Designing a minibinder against CNL1

How can a small helical protein grip a long surface that mixes greasy side chains with charged ones? It must bury leucines, isoleucines and aromatic rings while offering suitable partners to nearby arginines and acids. That is the problem posed by CNL1, a subunit of biogenesis of lysosome-related organelles complex 1, from Ajellomycetaceae.

Target sequence: MGRNSNSSSRATSAASAASSHGRLLLDPDSLQALYYQLENLLRDIRRRIDYLTEQSEISSRNTYDQAGNVVANADVEIARMRQILENISELETEFDKIRRIRDIVKQYRSRVESLDHRLDQAARRRR

Starting binder, 93 residues in three helices: SDFDEEILDIFQKALKKLNKLVKKVRKQFQDMIKKGSPYKDILKVRDDFYDDLDELPMEVLEELLAVIIKFEEESGGDDEDLKKMKAVVLKLM

In silico complex, binder last:
């Protein structure tokens, strides 16, 4: 992303497109970055689920191996369950990054709608 | 622009679907852990969730490509940023 300093040449290309199709917020690098953020999020979620299921396997083995003996560590099982629930809760914080993009889009939509309304009013008055 | 809105709508849709999938699988795991479900059942839920996750990248890329082609046609094929975006999406596919 350090190459975004070249935006002046892209702004010139976007200005040419804007004369025919409106101004583009997204350029190719931004589109690719958004897609990779989604891919990274999917990979992170998978890693957390892999960890959770591995912990569930360990718990299952321990219960079987100790069926003839008193299980000594109910506190360990409770701590592992708490860790799993905390890891699940942490997944929601990963979504905050993408909600910020949605909020930016809402702001742009509002500005575009306001401009269109003012242009329609100006056009009616100048008839 | 209308292009920006359609592209961001695709990502928002994917994120909403992902959020629903994660909430569902969290509930399933919480319930299964609480009642001591067999490990094989936990794995089945995980694998079904992974199948759903695996569909998202290509779904997004196909929708992005369709939007880019739509706006490229409306521009008469003359927009360099749209051409570059198309190339990016095709490479990712």
């Amino acid at each position: 992303m350090g190459r975004n300093s070249n935006s002046s040449s892209r702004a010139t290309s976007a200005a040419s497109a804007a004369s025919s199709h409106g101004r583009l917020l997204l350029d190719p690098d931004s589109l690719q970055a958004l897609y990779y953020q989604l891919e990274n999020l999917l990979r992170d979620i998978r890693r957390r689920i892999d960890y959770l299921t591995e912990q569930s396997e360990i718990s299952s083995r321990n219960t079987y191996d100790q069926a003839g003996n008193v299980v000594a560590n109910a506190d360990v099982e409770i701590a592992r369950m708490r860790q799993i629930l905390e890891n699940i809760s942490e997944l929601e914080t990963e979504f905050d990054k993408i909600r910020r993009i949605r909020d930016i889009v809402k702001q742009y939509r509002s500005r575009v709608e306001s401009l269109d309304h003012r242009l329609d009013q100006a056009a009616r008055r100048r008839r | 622009s209308d292009f920006d809105e359609e592209i961001l709508d695709i990502f928002q849709k994917a994120l909403k679907k992902l959020n629903k999938l994660v909430k569902k699988v969290r509930k399933q795991f919480q319930d299964m852990i609480k009642k001591g479900s067999p490990y094989k059942d936990i794995l089945k839920v995980r694998d079904d969730f992974y199948d759903d996750l695996d569909e998202l990248p290509m779904e997004v890329l196909e929708e992005l490509l369709a939007v880019i082609i739509k706006f490229e046609e409306e521009s008469g094929g003359d927009d360099e940023d749209l051409k570059k975006m198309k190339a990016v999406v095709l490479k990712l596919m």

Every structure and every effect on binding described here comes from computation, not experiment. Each mutant is compared with the parent, the best design so far, and its mutations are carried forward only if it comes out ahead. Residues belong to the binder unless marked as the target's.

What do Gln12Glu and Asp78Lys do together? Prediction: the mutant comes out level with the parent. Gln12 only grazes target Val105, whereas Glu12 forms a salt bridge with target Arg109. Glu5 loses its own bridge to that arginine and lies near the like-charged target Asp116, so gain and loss may cancel.

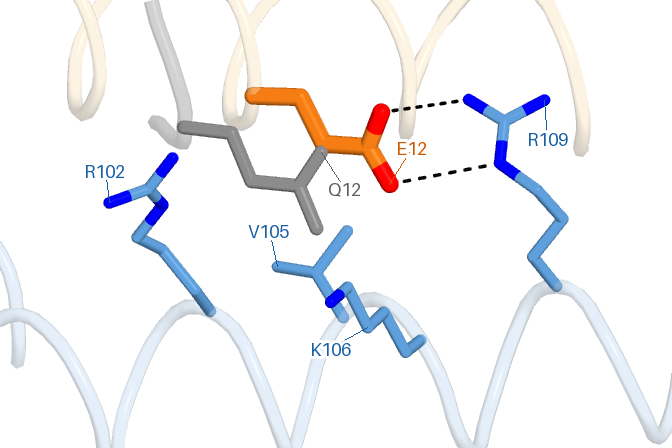
Gln12Glu near target Arg102, Val105 and Arg109, with the old side chain gray, the new one orange and target residues blue. The close-ups each come from a single predicted structure, whose polar contacts are dashed; a bond that most other predictions lack is treated as absent in the text.

How does the binder fare with Gln30Arg and Leu92Asn? Prediction: expected binding is about the same. Gln30 brushes target Leu85, while Arg30 rests against target Ile88. Leu92 lies against target Tyr35 and Tyr36, and the polar Asn92 keeps only Tyr35.

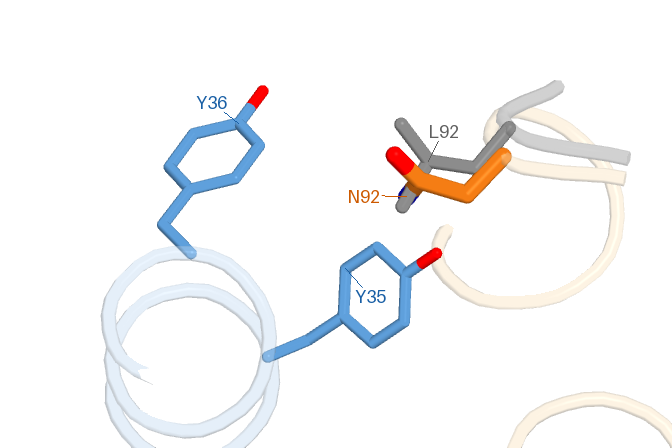
Leu92Asn beside target Tyr35 and Tyr36.

What about Asp78Lys alone? Prediction: it neither stabilizes nor destabilizes the complex. This loop position makes no lasting contact with the target, whichever charge it carries.

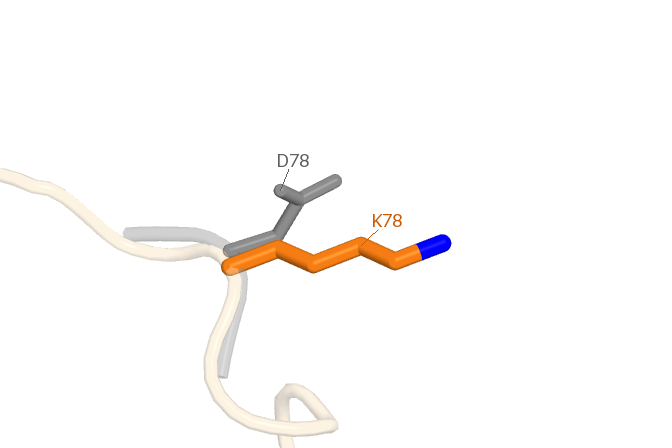
Asp78Lys, with the old binder laid onto the new pose and no target residue close enough to draw.

What follows from Tyr39Gln in the second helix? Prediction: the mutant keeps pace with the parent. Both side chains lie against target Ser56 and Glu57 and hydrogen-bond to the backbone of target Thr53. Glutamine adds bonds to the first two, perhaps making up for the lost ring.

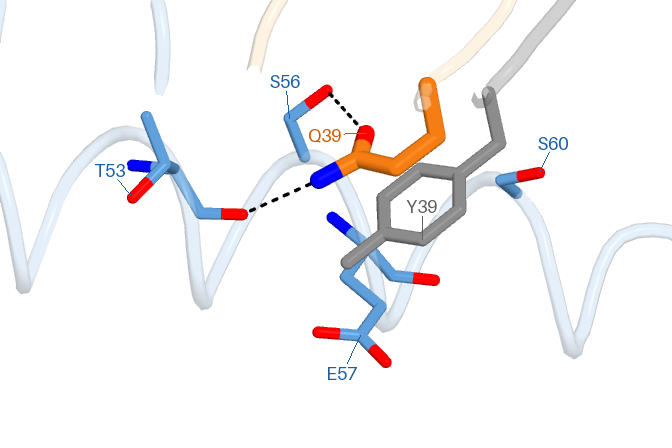
Tyr39Gln with target Thr53, Ser56 and Glu57.

Does Asp2Glu change anything? Prediction: expected binding hardly moves. Neither acid engages the target steadily.

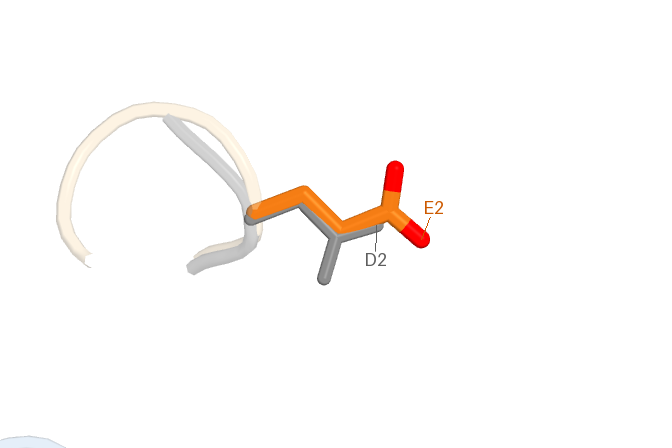
Asp2Glu, with the old binder laid onto the new pose and no target residue within drawing range.

What happens with Asp4Glu and Leu64Val? Prediction: the pair comes out even with the parent. Asp4 hydrogen-bonds to the backbone of target Leu25 and Leu26. The longer Glu4 gives up those bonds but touches target Leu26 and Val112, while Val64 retains leucine's contact with target Leu31.

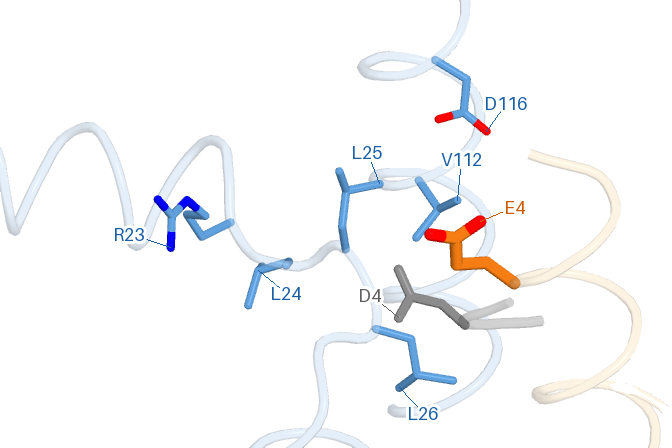
Asp4Glu near target Leu24, Leu25, Leu26 and Val112.

What is the effect of Leu53Pro with Val88Ala? Prediction: the mutant falls far behind, and it cannot be placed reliably on the target. In the parent, Leu53 only skims target Leu42 and Ile45, and Val88 sits against target Gln32. Proline lacks the backbone hydrogen a helix needs and may disrupt the second helix, though the smaller Ala88 could also contribute.

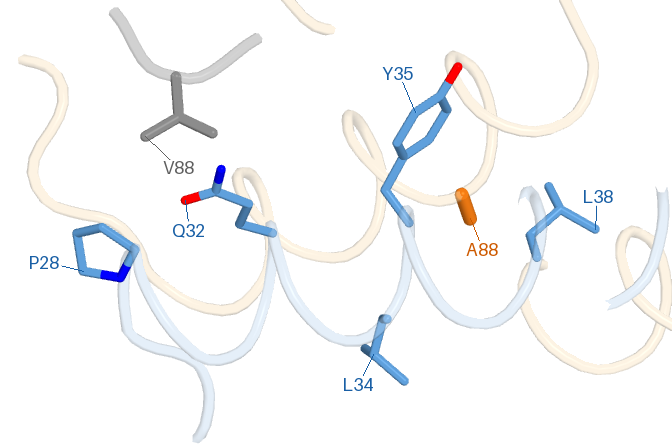
Val88Ala, with the mutant laid onto the parent's pose near target Pro28, Gln32 and Tyr35.

What does Tyr50Phe do? Prediction: the complex is about as stable as before. Removing the hydroxyl costs hydrogen bonds to target Arg46 and Asp50, but the ring still lies against target Arg46 and Ile49. The binder's own Arg46 gains a salt bridge to target Asp50, which may compensate.

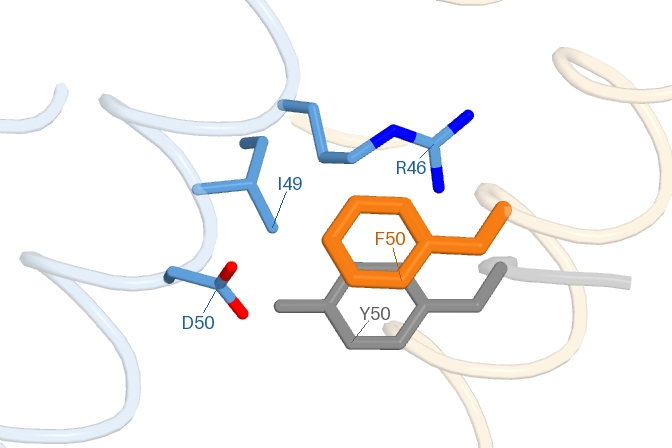
Tyr50Phe against target Arg46, Ile49 and Asp50.

How does Ile33Met compare? Prediction: it ties with the parent. Isoleucine touches target Met81 and Ile84, and the flexible methionine keeps only Met81, at no evident cost.

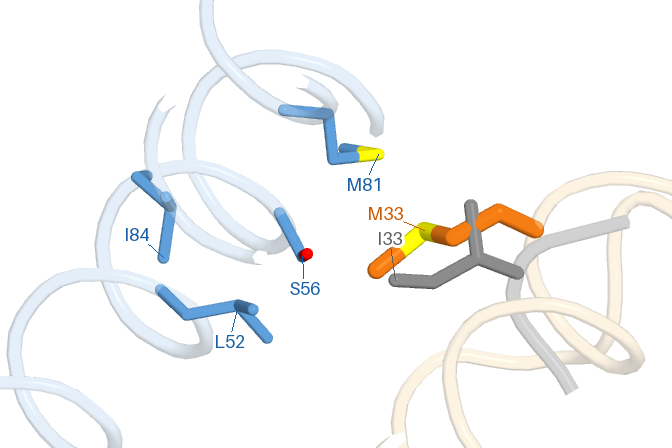
Ile33Met near target Met81 and Ile84.

What comes of combining Glu5Lys and Gln12Glu? Prediction: this mutant is expected to be a stronger binder and becomes the parent. Position 5 trades its salt bridge with target Arg109 for one with target Asp116, and the lysine also rests on target Val112. Glu12, replacing a barely engaged glutamine, pairs with target Arg102, while Asp9 still serves target Arg109. Each of these target charges now has its own partner, a plausible reason for the gain. Gln12Glu brought no gain alongside Asp78Lys, but Glu5Lys is never tested alone, so the credit stays with the pair.

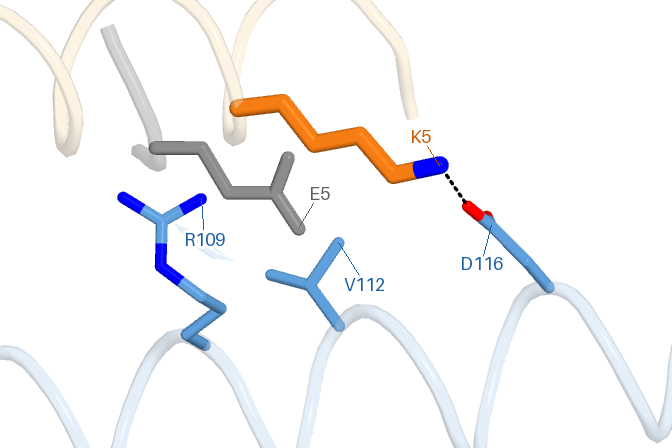
Glu5Lys with target Arg109, Val112 and Asp116.

What does Gln30Arg do in this new parent? Prediction: expected binding is essentially unchanged. Gln30 now touches target Ile88, and arginine touches target Leu85 instead, exchanging one greasy neighbor for another.

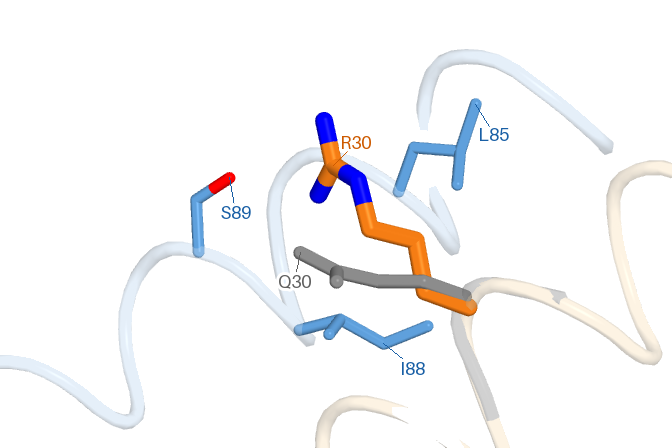
Gln30Arg beside target Leu85 and Ile88.

How do Leu15Arg and Leu56Phe affect the complex? Prediction: together they destabilize it. Arg15 keeps leucine's contacts with target Ile101 and Arg102 and adds target Ile98, but it brings a positive charge among greasy groups and next to another arginine. The bridge from Glu12 to target Arg102 disappears. Phe56 touches target Leu42 just as leucine does, so position 15 is the likelier cause, though it is not isolated.

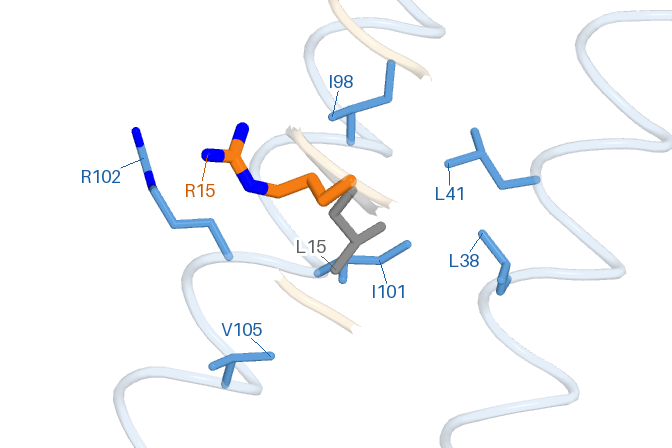
Leu15Arg among target Ile98, Ile101 and Arg102.

What happens when Pro57Gln is introduced? Prediction: the mutant comes out ahead and becomes the parent. Glutamine preserves proline's contact with target Leu42 and adds a hydrogen bond to target Tyr35. That bond may explain the gain, as may removing a proline from the second helix. Contacts also shift farther away, with Gln30 and Lys34 settling against target Leu85.

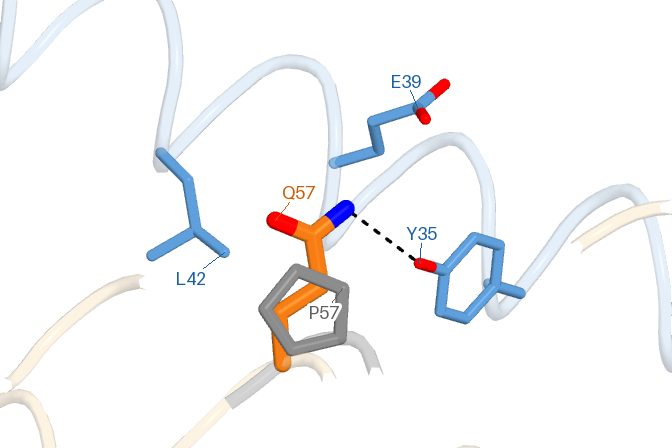
Pro57Gln with target Tyr35, Glu39 and Leu42.

Where do Ile33Val and Phe49Glu leave the binder? Prediction: roughly level with the parent. Val33 keeps the contacts with target Ile84 and Leu85. Phe49 lies against target Ile45 and Ile49, whereas Glu49 scarcely reaches Ile49. Val22 and Val25 pick up those two isoleucines, which may offset the missing ring.

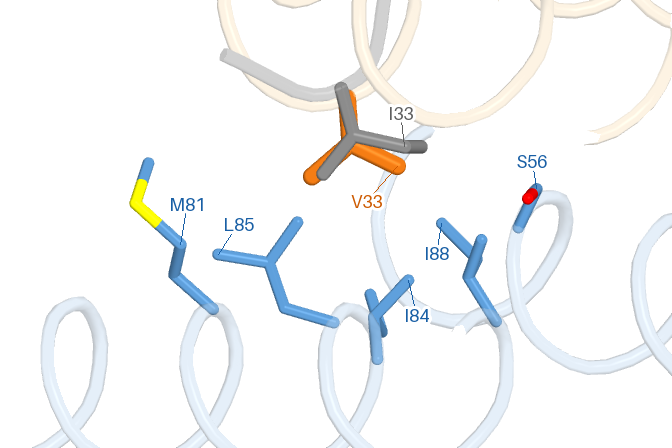
Ile33Val near target Ile84 and Leu85.

What results from Leu15Ile with Asp79Pro? Prediction: a weaker binder is expected. Leu15 touches target Ile98, Ile101 and Arg102 in this parent, and isoleucine, branched closer to the backbone, loses Ile98. Glu12 switches from target Arg102 to Arg109. In the loop, Pro79 loses aspartate's faint contacts with target Ser20 and Leu24. Side-chain shape may matter at position 15, but either mutation could be responsible.

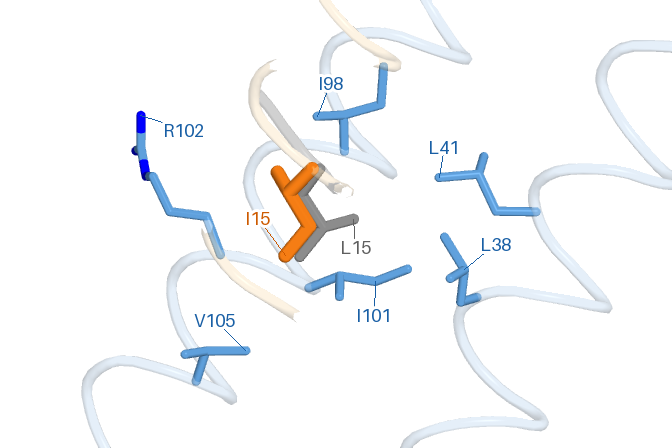
Leu15Ile among target Ile98, Ile101 and Arg102.

What does Ser1Leu do at the start of the chain? Prediction: it destabilizes the complex. Ser1 hydrogen-bonds through its backbone to target Asp116. Leu1 instead bonds to the backbone of target Gly22 and touches target Val112, Leu115 and Asp116. The added contacts do not explain the decline, though losing the bond to Asp116 may play a part.

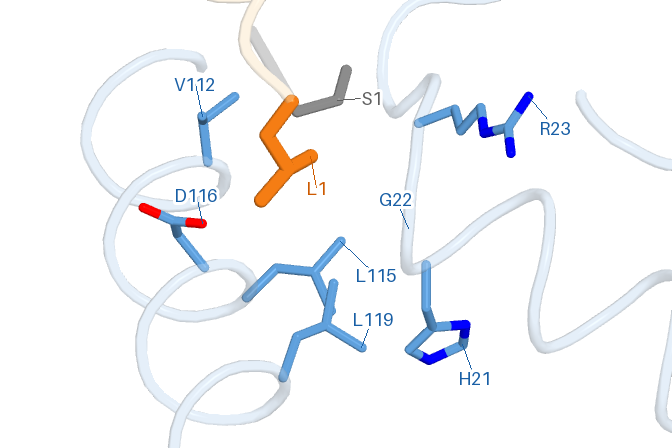
Ser1Leu near target Gly22, Val112, Leu115 and Asp116.

How do Val25Ala and Ile68His fare? Prediction: the mutant is neither ahead nor behind. Ala25 loses valine's slight contact with target Ile49, and position 68 only brushes target Leu31 with either side chain. Both seem peripheral.

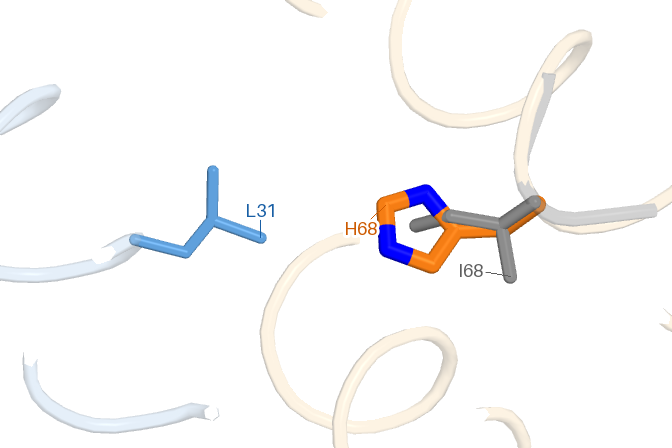
Ile68His near target Leu31.

What is the effect of Asp9Tyr? Prediction: the mutant comes out behind. Aspartate forms a salt bridge with target Arg109, which the uncharged tyrosine hardly reaches. Glu12 moves over to that arginine and leaves target Arg102, suggesting that one acid cannot do the work of two.

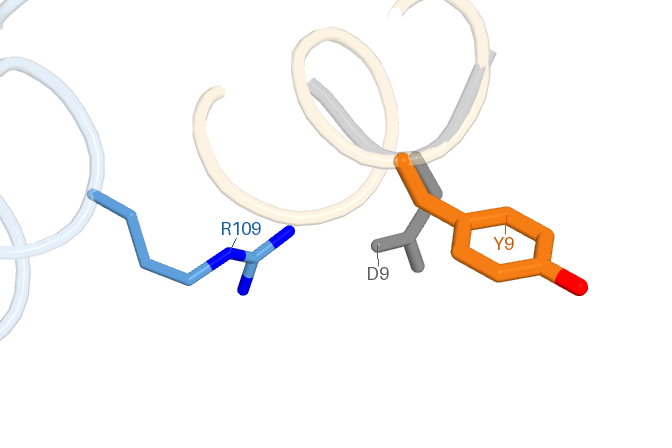
Asp9Tyr beside target Arg109.

What do Lys5Arg and Arg46His do together? Prediction: expected binding stays about the same. Arg5 reproduces lysine's contact with target Val112 and its bridge to target Asp116. His46 still lies against target Ile49 and Thr53, with a hydrogen bond to target Asp50 in place of the salt bridge.

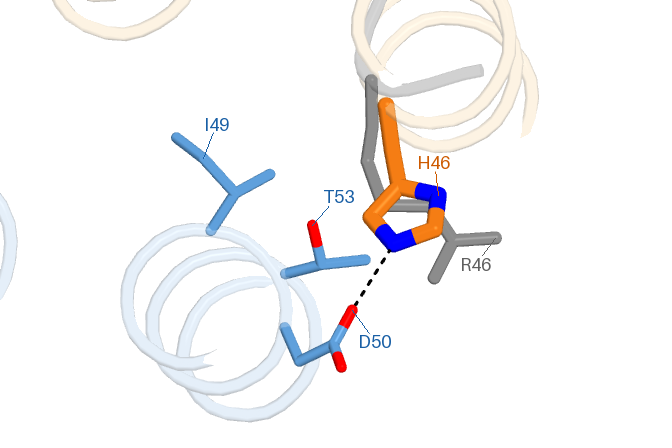
Arg46His with target Ile49, Asp50 and Thr53.

The best design overall carries Glu5Lys, Gln12Glu and Pro57Gln. It comes out far ahead of the starting binder in the prediction, with a confidently modelled interface.

Final sequence: SDFDKEILDIFEKALKKLNKLVKKVRKQFQDMIKKGSPYKDILKVRDDFYDDLDELQMEVLEELLAVIIKFEEESGGDDEDLKKMKAVVLKLM

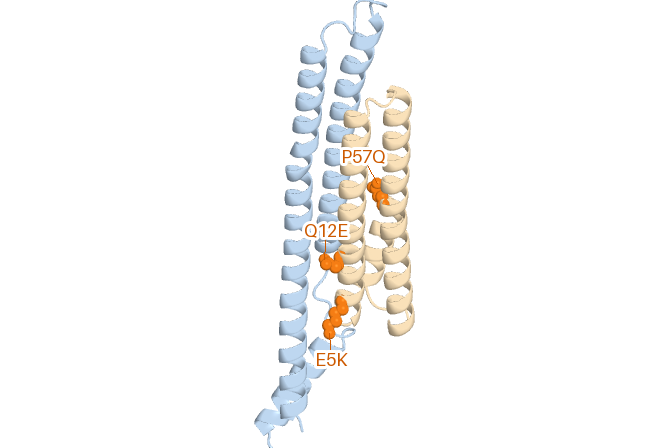
The whole final complex, with the target pale blue, the binder pale orange and side chains that differ from the start as orange spheres.

So what does CNL1 want from a binder? The predictions favor matched charges along the first helix: lysine or arginine at position 5 for target Asp116, an acid at 9 for target Arg109, and another at 12 for target Arg102. They also favor glutamine over proline at 57, where it can hydrogen-bond to target Tyr35.

Greasy side chains carry much of the remaining modelled interface. Leu15 meets target Ile98 and Ile101 and is best kept, since both mutants replacing it fall behind, albeit with a second mutation each. Leu8, Phe11 and Leu18 cover further hydrophobic target residues, including Leu26, Leu34 and Leu41, but are never varied. Positions 30, 33, 39, 50 and 78 tolerate the replacements tried.

The predictions argue against leucine at position 1, against removing the acid at 9, and against changes that draw Glu12 away from target Arg102. Most strongly, they argue against combining a proline at 53, within the second helix, with alanine at 88.